Engineer: The target is a beta-hydroxyacyl-ACP dehydratase from a Halobacteriovoraceae bacterium, and the binder is a nanobody.

Target: MLFNNDEVKSFLPHRDPFLFVDSVEEVTLPPEVDENKPNLALKDCIGATVTASFYTKKDLDIFSGHFPENPVLPGVIQIEMMAQASCFMSSKVYKEPENYRLEVALMGASHCKFRKPVLPDMDLTIKAKLVKVRGPVISYEGEIYHGENLMSEASLLASVKFIERDS

Starting design: EVQLVESGGGLVQPGGSLRLSCAASDYPVSTIVMGWYRQAPGKGREFVAAIFVSGDTDYADSVKGRFTISRDNSKNTVYLQMNSLRAEDTAVYYCAALIFNGDLLEYWGQGTQVTVSS

Predicted starting complex, target first:
């Protein structure tokens, strides 16, 4: 486990009821990337992956409204889960997160497929892969699994800024 | 398809200023991400500045406080005002349009040379 729940909250600005990453198990750079390289930048890390976890507790407020007698996790929340997990790719570049605040804006999602319903009481694995970096504009591939079952996938576009805190 | 034409490059002394222009055709600059990138000899292309649909801007640390990106929607043109120029700013400067239409589509200009030399 790379980030426990408290460490996730230290990295992400999101909070209950809109935090959809319980923990981050792994952030892996491609083998050709030297993570100790001076001035390592996110553009150097194309192909990096994140593996994160989330448990869909049956008492999540989302399920009471979507839908009261047929609870299912909305597809749009699955997109948000992928986006939150993808932020952790930057953890290999911004290793001292206390020096920065993270500003993220989701700019788009495409090629979205919701293959199987995500139900209450599922242990989800969230995977993200860094595809392109164009300055602050970042492209990702996201997937959500339950066991071996691919539940959903999407391509994501976001703007990501790490803003130095006043010292 | 977006066509981008850069202009305004040239030779300038250290401490000088230049203003680059990027005229876009066939797509409103107000609806997409526009940016400036540069490539020095023997180096990879690096990010310089971006302007988002909202009007929010972002800059590489190396140019923050010296360069300003701006947009004139009536002329469908994006600008890069470069002040306090240094020898290390010498590069070919490229304008880029980034459009999300299912995939991230990238359109690049041909580039304009900026040379900072005494």
């Amino acid at each position: 486990m790379l980030f426990n729940n408290d460490e996730v909250k230290s990295f992400l600005p999101h909070r209950d009821p809109f935090l959809f990453v319980d923990s981050v198990e792994e952030v892996t750079l491609p083998p050709e990337v030297d993570e100790n390289k001076p001035n390592l930048a996110l553009k150097d890390c194309i192909g990096a992956t994140v593996t994160a976890s989330f448990y869909t507790k049956k008492d999540l407020d989302i399920f009471s409204g979507h839908f009261p007698e047929n609870p299912v996790l909305p597809g749009v929340i699955q997109i948000e889960m992928m986006a939150q997990a993808s932020c952790f790719m930057s953890s290999k570049v911004y290793k001292e997160p206390e020096n920065y605040r993270l500003e993220v804006a989701l700019m788009g999602a495409s090629h979205c497929k919701f293959r199987k319903p995500v139900l209450p009481d599922m242990d989800l694995t969230i995977k993200a892969k860094l595809v392109k970096v164009r300055g602050p504009v970042i492209s990702y591939e996201g997937e959500i699994y339950h066991g071996e079952n691919l539940m959903s996938e999407a391509s994501l576009l976001a703007s990501v800024k790490f803003i130095e805190r006043d010292s | 398809e977006v066509q981008l034409v850069e202009s305004g490059g040239g030779l300038v002394q250290p401490g000088g200023s230049l203003r680059l222009s990027c005229a876009a055709s066939d797509y409103p600059v107000s609806t997409i991400v526009m940016g400036w990138y540069r490539q020095a000899p023997g180096k990879g292309r690096e990010f310089v500045a971006a302007i988002f649909v909202s009007g929010d801007t972002d800059y590489a640390d190396s140019v923050k406080g010296r360069f300003t990106i701006s947009r004139d929607n009536s002329k469908n043109t994006v600008y890069l005002q470069m002040n306090s120029l240094r020898a290390e700013d010498t590069a070919v400067y490229y304008c880029a349009a980034l459009i999300f239409n299912g995939d991230l589509l990238e359109y690049w200009g041909q580039g304009t040379q900026v040379t900072v030399s005494s």

How does it sit?

Analyst: All structures and binding effects here are computed predictions, not measurements. Numbering is sequential along each chain, not an antibody scheme. The binder covers several target strands and the G135–P136 loop. Its CDR3 lies across the strands, CDR2 reaches M107 and K161 on the target, and framework residues Y37 and F47 meet the target's R134 and that loop. The best design so far is the reference, and each step makes substitutions in it.

Engineer: Take N101L+L104P. N101 has no stable contact, while L104 touches the target's L157 and hydrogen-bonds through its backbone to K132.

Analyst: It comes out far behind in the prediction, with no reliable placement. Proline lacks an amide hydrogen and restricts the backbone, so it may disrupt the bond to K132.

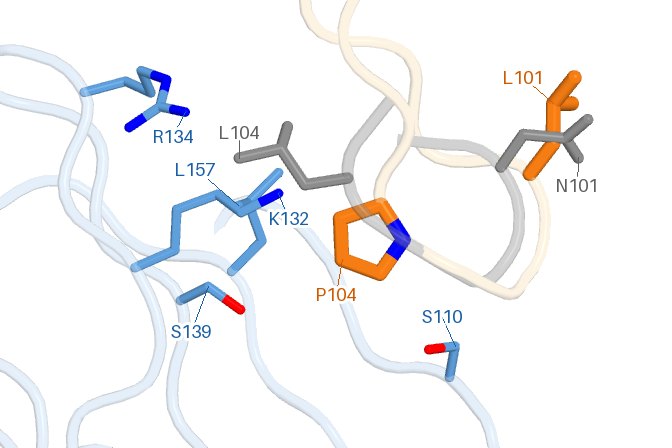
L104P and N101L near target S110, K132 and L157, with old side chains gray, new ones orange and target residues blue. These views use one predicted model apiece and draw its polar contacts as dashes; the discussion ignores those that don't recur across predictions.

Engineer: What about L98E+F100Q? L98 rests on the target's R134 and V137, and F100 on G108, A109, S110 and L157.

Analyst: Predicted binding is much worse, and the pose is uncertain. Both substitutions put polar groups where hydrophobic side chains cover the target, which probably makes burial costly.

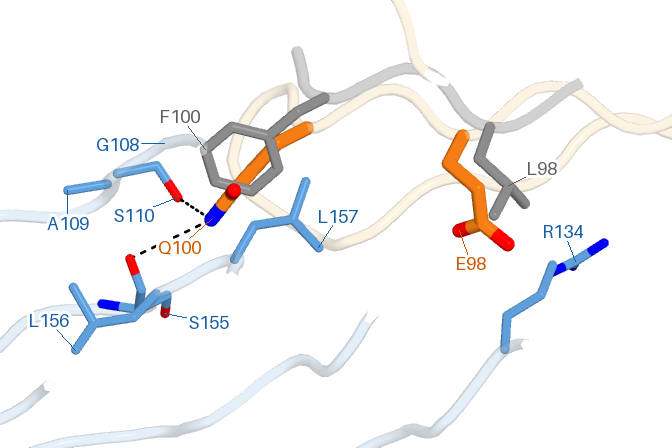
F100Q and L98E near target A109, R134 and L157.

Engineer: And F52W+L104P? F52 lies against the target's M107, P136, V137 and S159, and L104 holds K132 and L157.

Analyst: This also falls far behind, without a dependable predicted pose. The recurring proline is a suspect, so tryptophan cannot be judged separately.

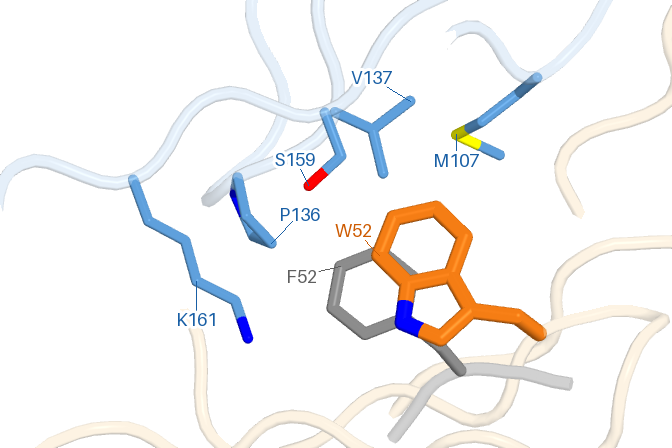
F52W beside target M107, P136 and V137.

Engineer: In A50D+D56P, A50 touches the target's P136, and D56 forms a salt bridge with K161.

Analyst: The pair is predicted to bind worse. D50 still meets P136, but P56 makes no lasting contact. The binder's D58 takes over the salt bridge, while Y37 and T57 lose hydrogen bonds. A charge against nonpolar P136 or a stiffened CDR2 could be responsible.

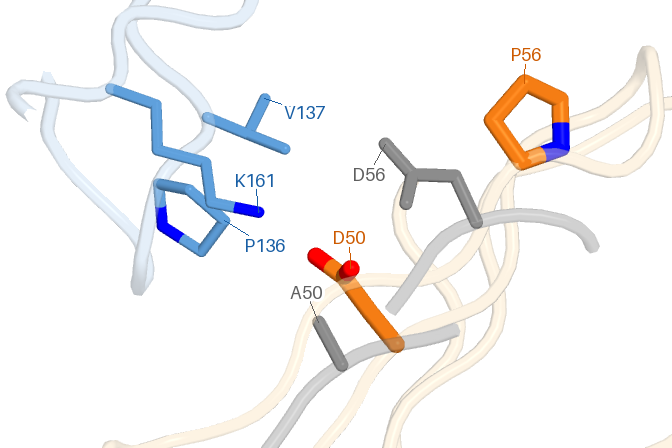
A50D and D56P near target P136 and K161.

Engineer: How does D56E+E106T fare? D56 pairs with the target's K161, and E106 with K132 and R134.

Analyst: It comes out about level in the prediction, so the reference stays. E56 only grazes K161, while T106 hydrogen-bonds to R134 and rests against it. The binder's L104 gains contact with R134 and S139. The original salt bridges appear replaceable.

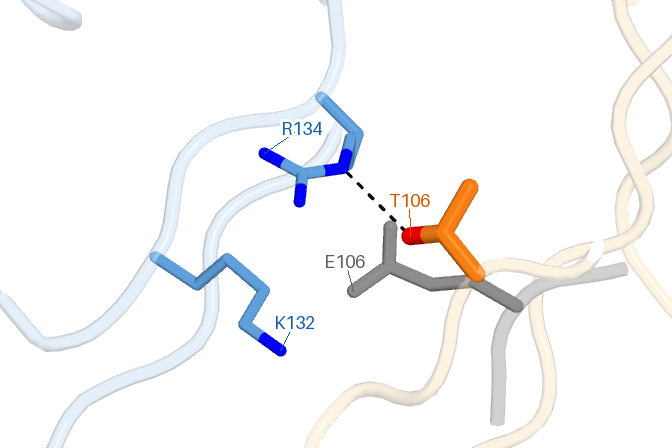
E106T beside target K132 and R134.

Engineer: Consider D58I+F100N. D58 leans on the target's P136 and K161, and F100 covers G108 through S110 and L157.

Analyst: The prediction puts it behind. I58 keeps the same partners. N100 retains L157 and hydrogen-bonds to the target's M107 backbone, but leaves G108 through S110. That bond may not repay the loss of a broad ring.

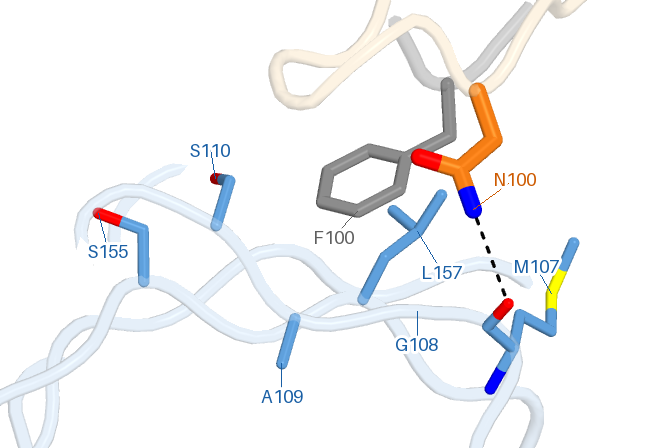
F100N near target M107, A109 and L157.

Engineer: What happens with T57Y+F100V? T57 hydrogen-bonds through its backbone to the target's K161, and F100 spans the same strand patch.

Analyst: It is predicted to bind far worse, with no trustworthy pose. Valine may be too short for the patch, though the bulky tyrosine could also interfere.

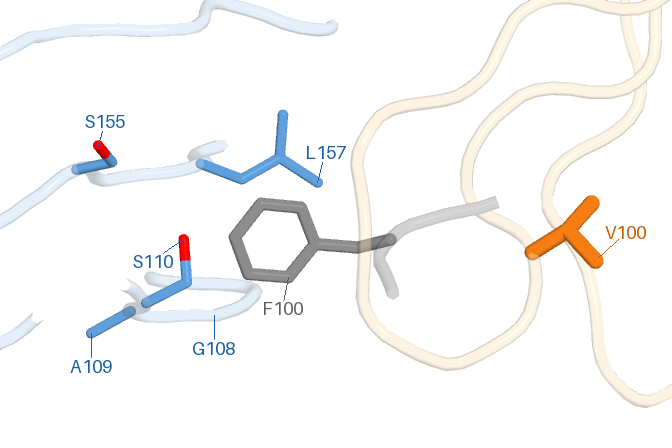
F100V laid onto the earlier design's pose, near target A109, S110 and L157.

Engineer: Then there is V33I+F52Y. V33 in CDR1 just brushes the target's M107 and V137, which F52 contacts along with P136 and S159.

Analyst: This comes out ahead in the prediction and becomes the reference. I33 now rests on M107 and V137, and Y52 keeps M107, V137 and S159. The binder's D58 gains a salt bridge to K161 and F100 reaches S155 and L156, although A50 and T57 lose their contacts. Isoleucine's extra carbon plausibly fills a hydrophobic gap, but neither substitution is isolated.

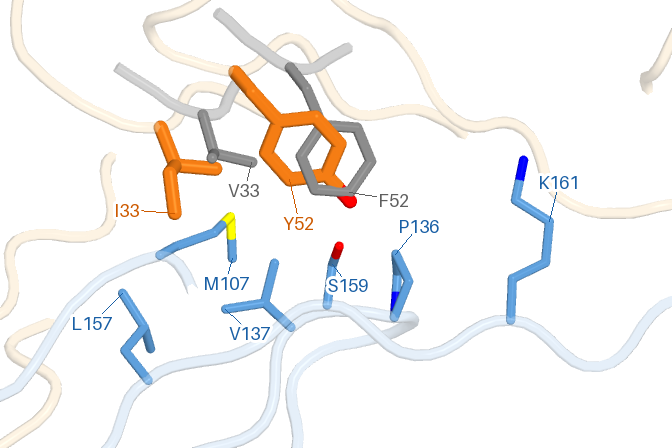
F52Y and V33I beside target M107, V137 and S159.

Engineer: From there, F100W+E106R? F100 covers the target's G108 through S110 and S155 through L157, and E106 pairs with K132 and R134.

Analyst: Binding is predicted to be much worse, and no pose is convincing. Arginine would face positive charges, and tryptophan may overfill the patch.

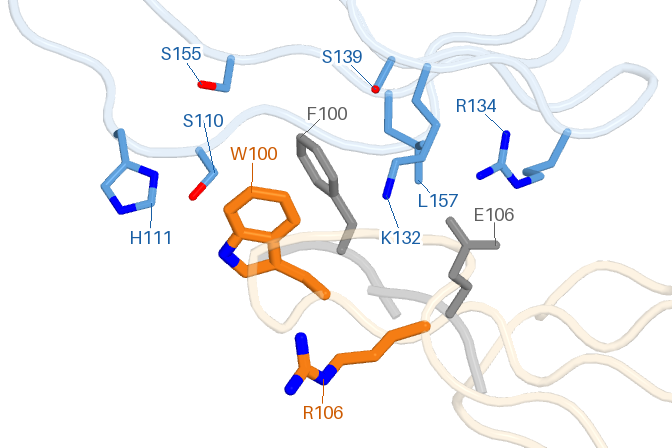
F100W and E106R laid onto the earlier design's pose, near target K132, R134 and L157.

Engineer: How about D56R+E106T? D56 has no persistent contact in this reference, and E106 still bridges to the target's K132 and R134.

Analyst: It is predicted to bind better and becomes the reference, now carrying I33, Y52, R56 and T106. R56 hydrogen-bonds to the target's S159, and T106 bonds to and leans on R134. Meanwhile, the binder's K64 sits near like-charged K161, F100 loses G108, and G102 loses its bond to S110. E106T was part of a neutral step earlier, which hints that arginine's reach helps, but the background differs.

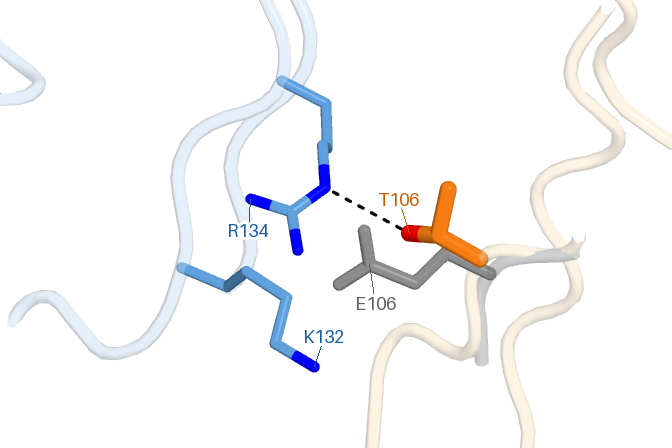
E106T beside target K132 and R134.

Engineer: Take Y52L+D58H. Y52 touches the target's M107, V137 and S159, and D58 meets P136 and pairs with K161.

Analyst: That lands behind in the prediction. L52 keeps only M107, H58 only P136, and the binder's R56 loses its hydrogen bond. Reduced coverage and the missing salt bridge probably both matter.

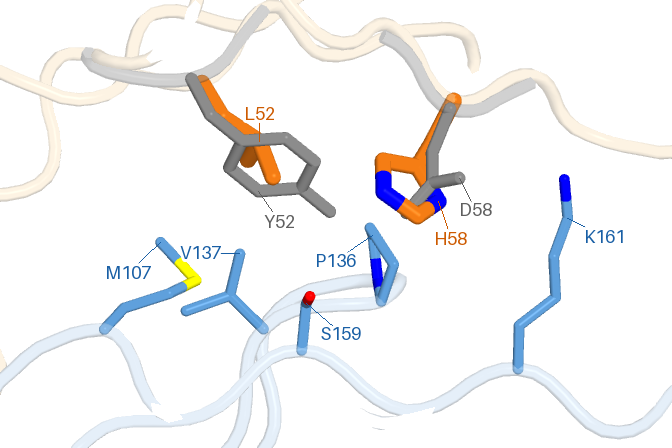
Y52L and D58H near target M107, P136 and K161.

Engineer: And Y52E+L98I? Both old residues touch the target's V137, with Y52 also on M107 and S159, and L98 on R134.

Analyst: The design is predicted to bind far worse and cannot be placed with confidence. Glutamate likely suits this hydrophobic surface poorly, and isoleucine's different branching may add to the problem.

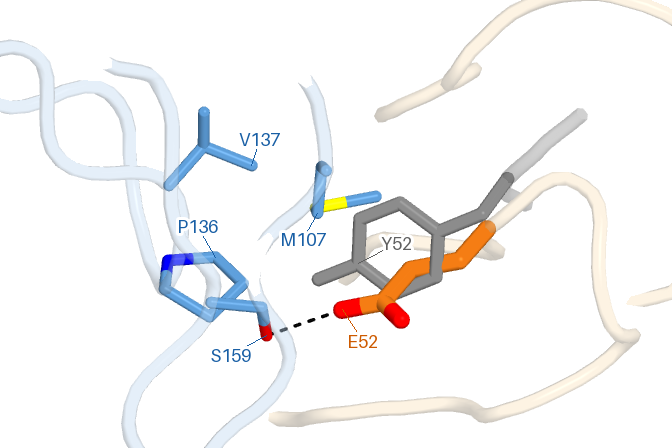
Y52E near target M107, V137 and S159.

Engineer: What of L98S+G102P? L98 lies on the target's R134 and V137, and G102 skims S110, H111, E141 and S155.

Analyst: It trails by a wide margin in the prediction, again without a reliable pose. Serine would cover less surface, and proline may prevent a turn that glycine allows.

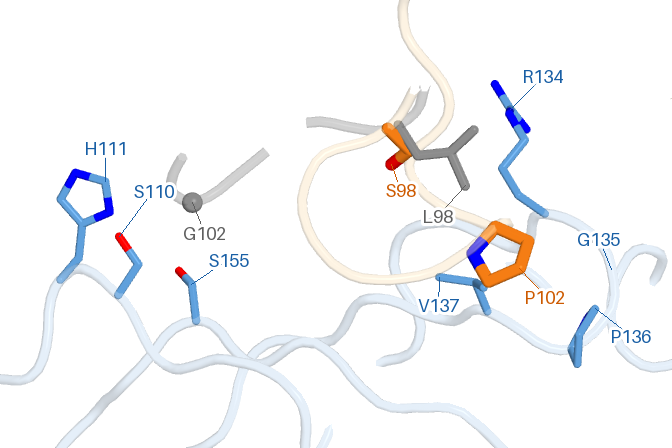
L98S and G102P laid onto the earlier design's pose, near target S110, R134 and V137.

Engineer: Consider N101F+T106S. N101 lightly touches the target's S110 and H111, and T106 bonds to and rests on R134.

Analyst: Predicted binding is far worse. F101 finds no regular partner, and S106 keeps the hydrogen bond but loses the packing. The binder's F100 leaves S110 as G102 regains it. Threonine's methyl may matter, but these small shifts do not explain so large a drop.

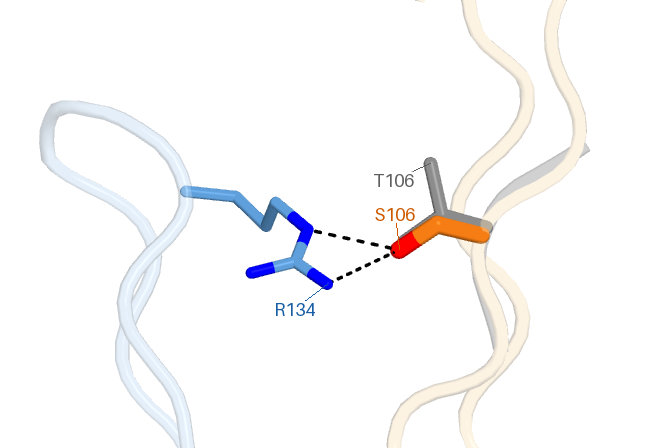
T106S beside target R134.

Engineer: How does R56D+L104I do? R56 bonds to the target's S159, and L104 touches K132, S139 and L157, with its backbone bond to K132.

Analyst: It comes out far behind in the prediction. I104 keeps those contacts and adds R134, V137 and I138. However, D56 has no stable partner, and the binder's Y52 loses S159 while F100 loses S110. Undoing the arginine may contribute, or beta-branching may strain CDR3. More contacts evidently need not mean a better prediction.

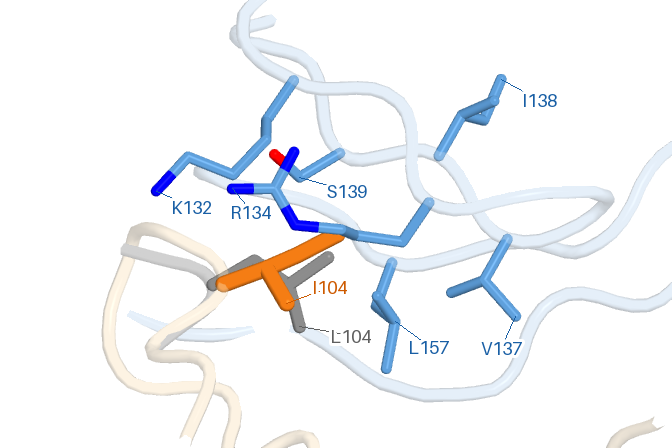
L104I among target K132, R134, V137 and L157.

Engineer: And R56K+N101D? R56 has that bond to the target's S159, and N101 brushes S110 and H111.

Analyst: Predicted binding is essentially unchanged, and the reference stays. K56 has no lasting contact, D101 still brushes the same residues, and the binder's G102 bonds to S110 again. The arginine's hydrogen bond therefore seems dispensable, or its loss is offset.

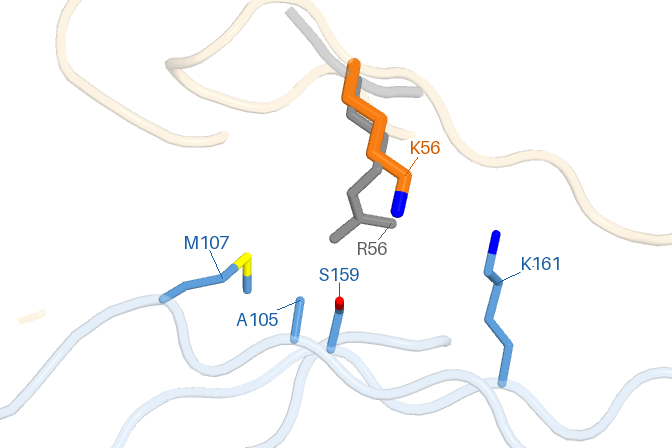
R56K near target M107, S159 and K161.

Engineer: Which design is best overall?

Analyst: The one carrying V33I+F52Y+D56R+E106T. It is predicted to bind far better than the start, with moderate confidence in the interface.

Final design: EVQLVESGGGLVQPGGSLRLSCAASDYPVSTIIMGWYRQAPGKGREFVAAIYVSGRTDYADSVKGRFTISRDNSKNTVYLQMNSLRAEDTAVYYCAALIFNGDLLTYWGQGTQVTVSS

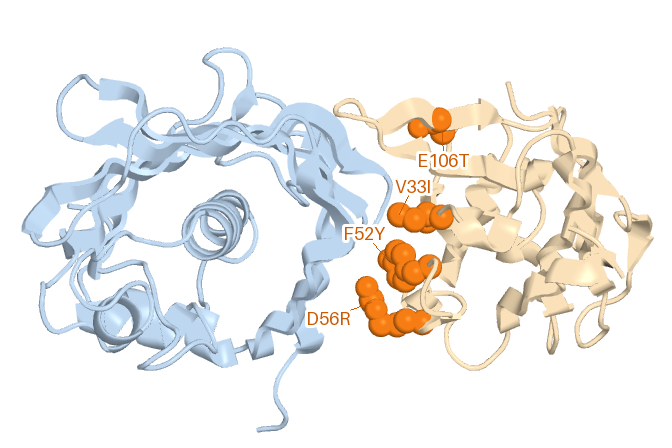
The whole final complex, with the target pale blue, the binder pale orange and side chains that differ from the start as orange spheres.

Engineer: So what does this target want from a binder?

Analyst: The predictions favor hydrophobic coverage of its strands: binder I33 and an aromatic Y52 over M107 and V137, L98 against R134 and V137, F100 across A109, S110 and S155 through L157, and L104 with its backbone bond to K132. Framework Y37 and F47 hold the target's R134 through P136. Around that core, they favor binder D58 opposite K161, T106 against R134, and arginine or lysine at 56.

They disfavor designs that replace F100, put small or charged residues at 52 or 98, add proline to the contacting loops, or point arginine from 106 toward the target's K132 and R134. Since the substitutions come in pairs, each individual preference remains an inference.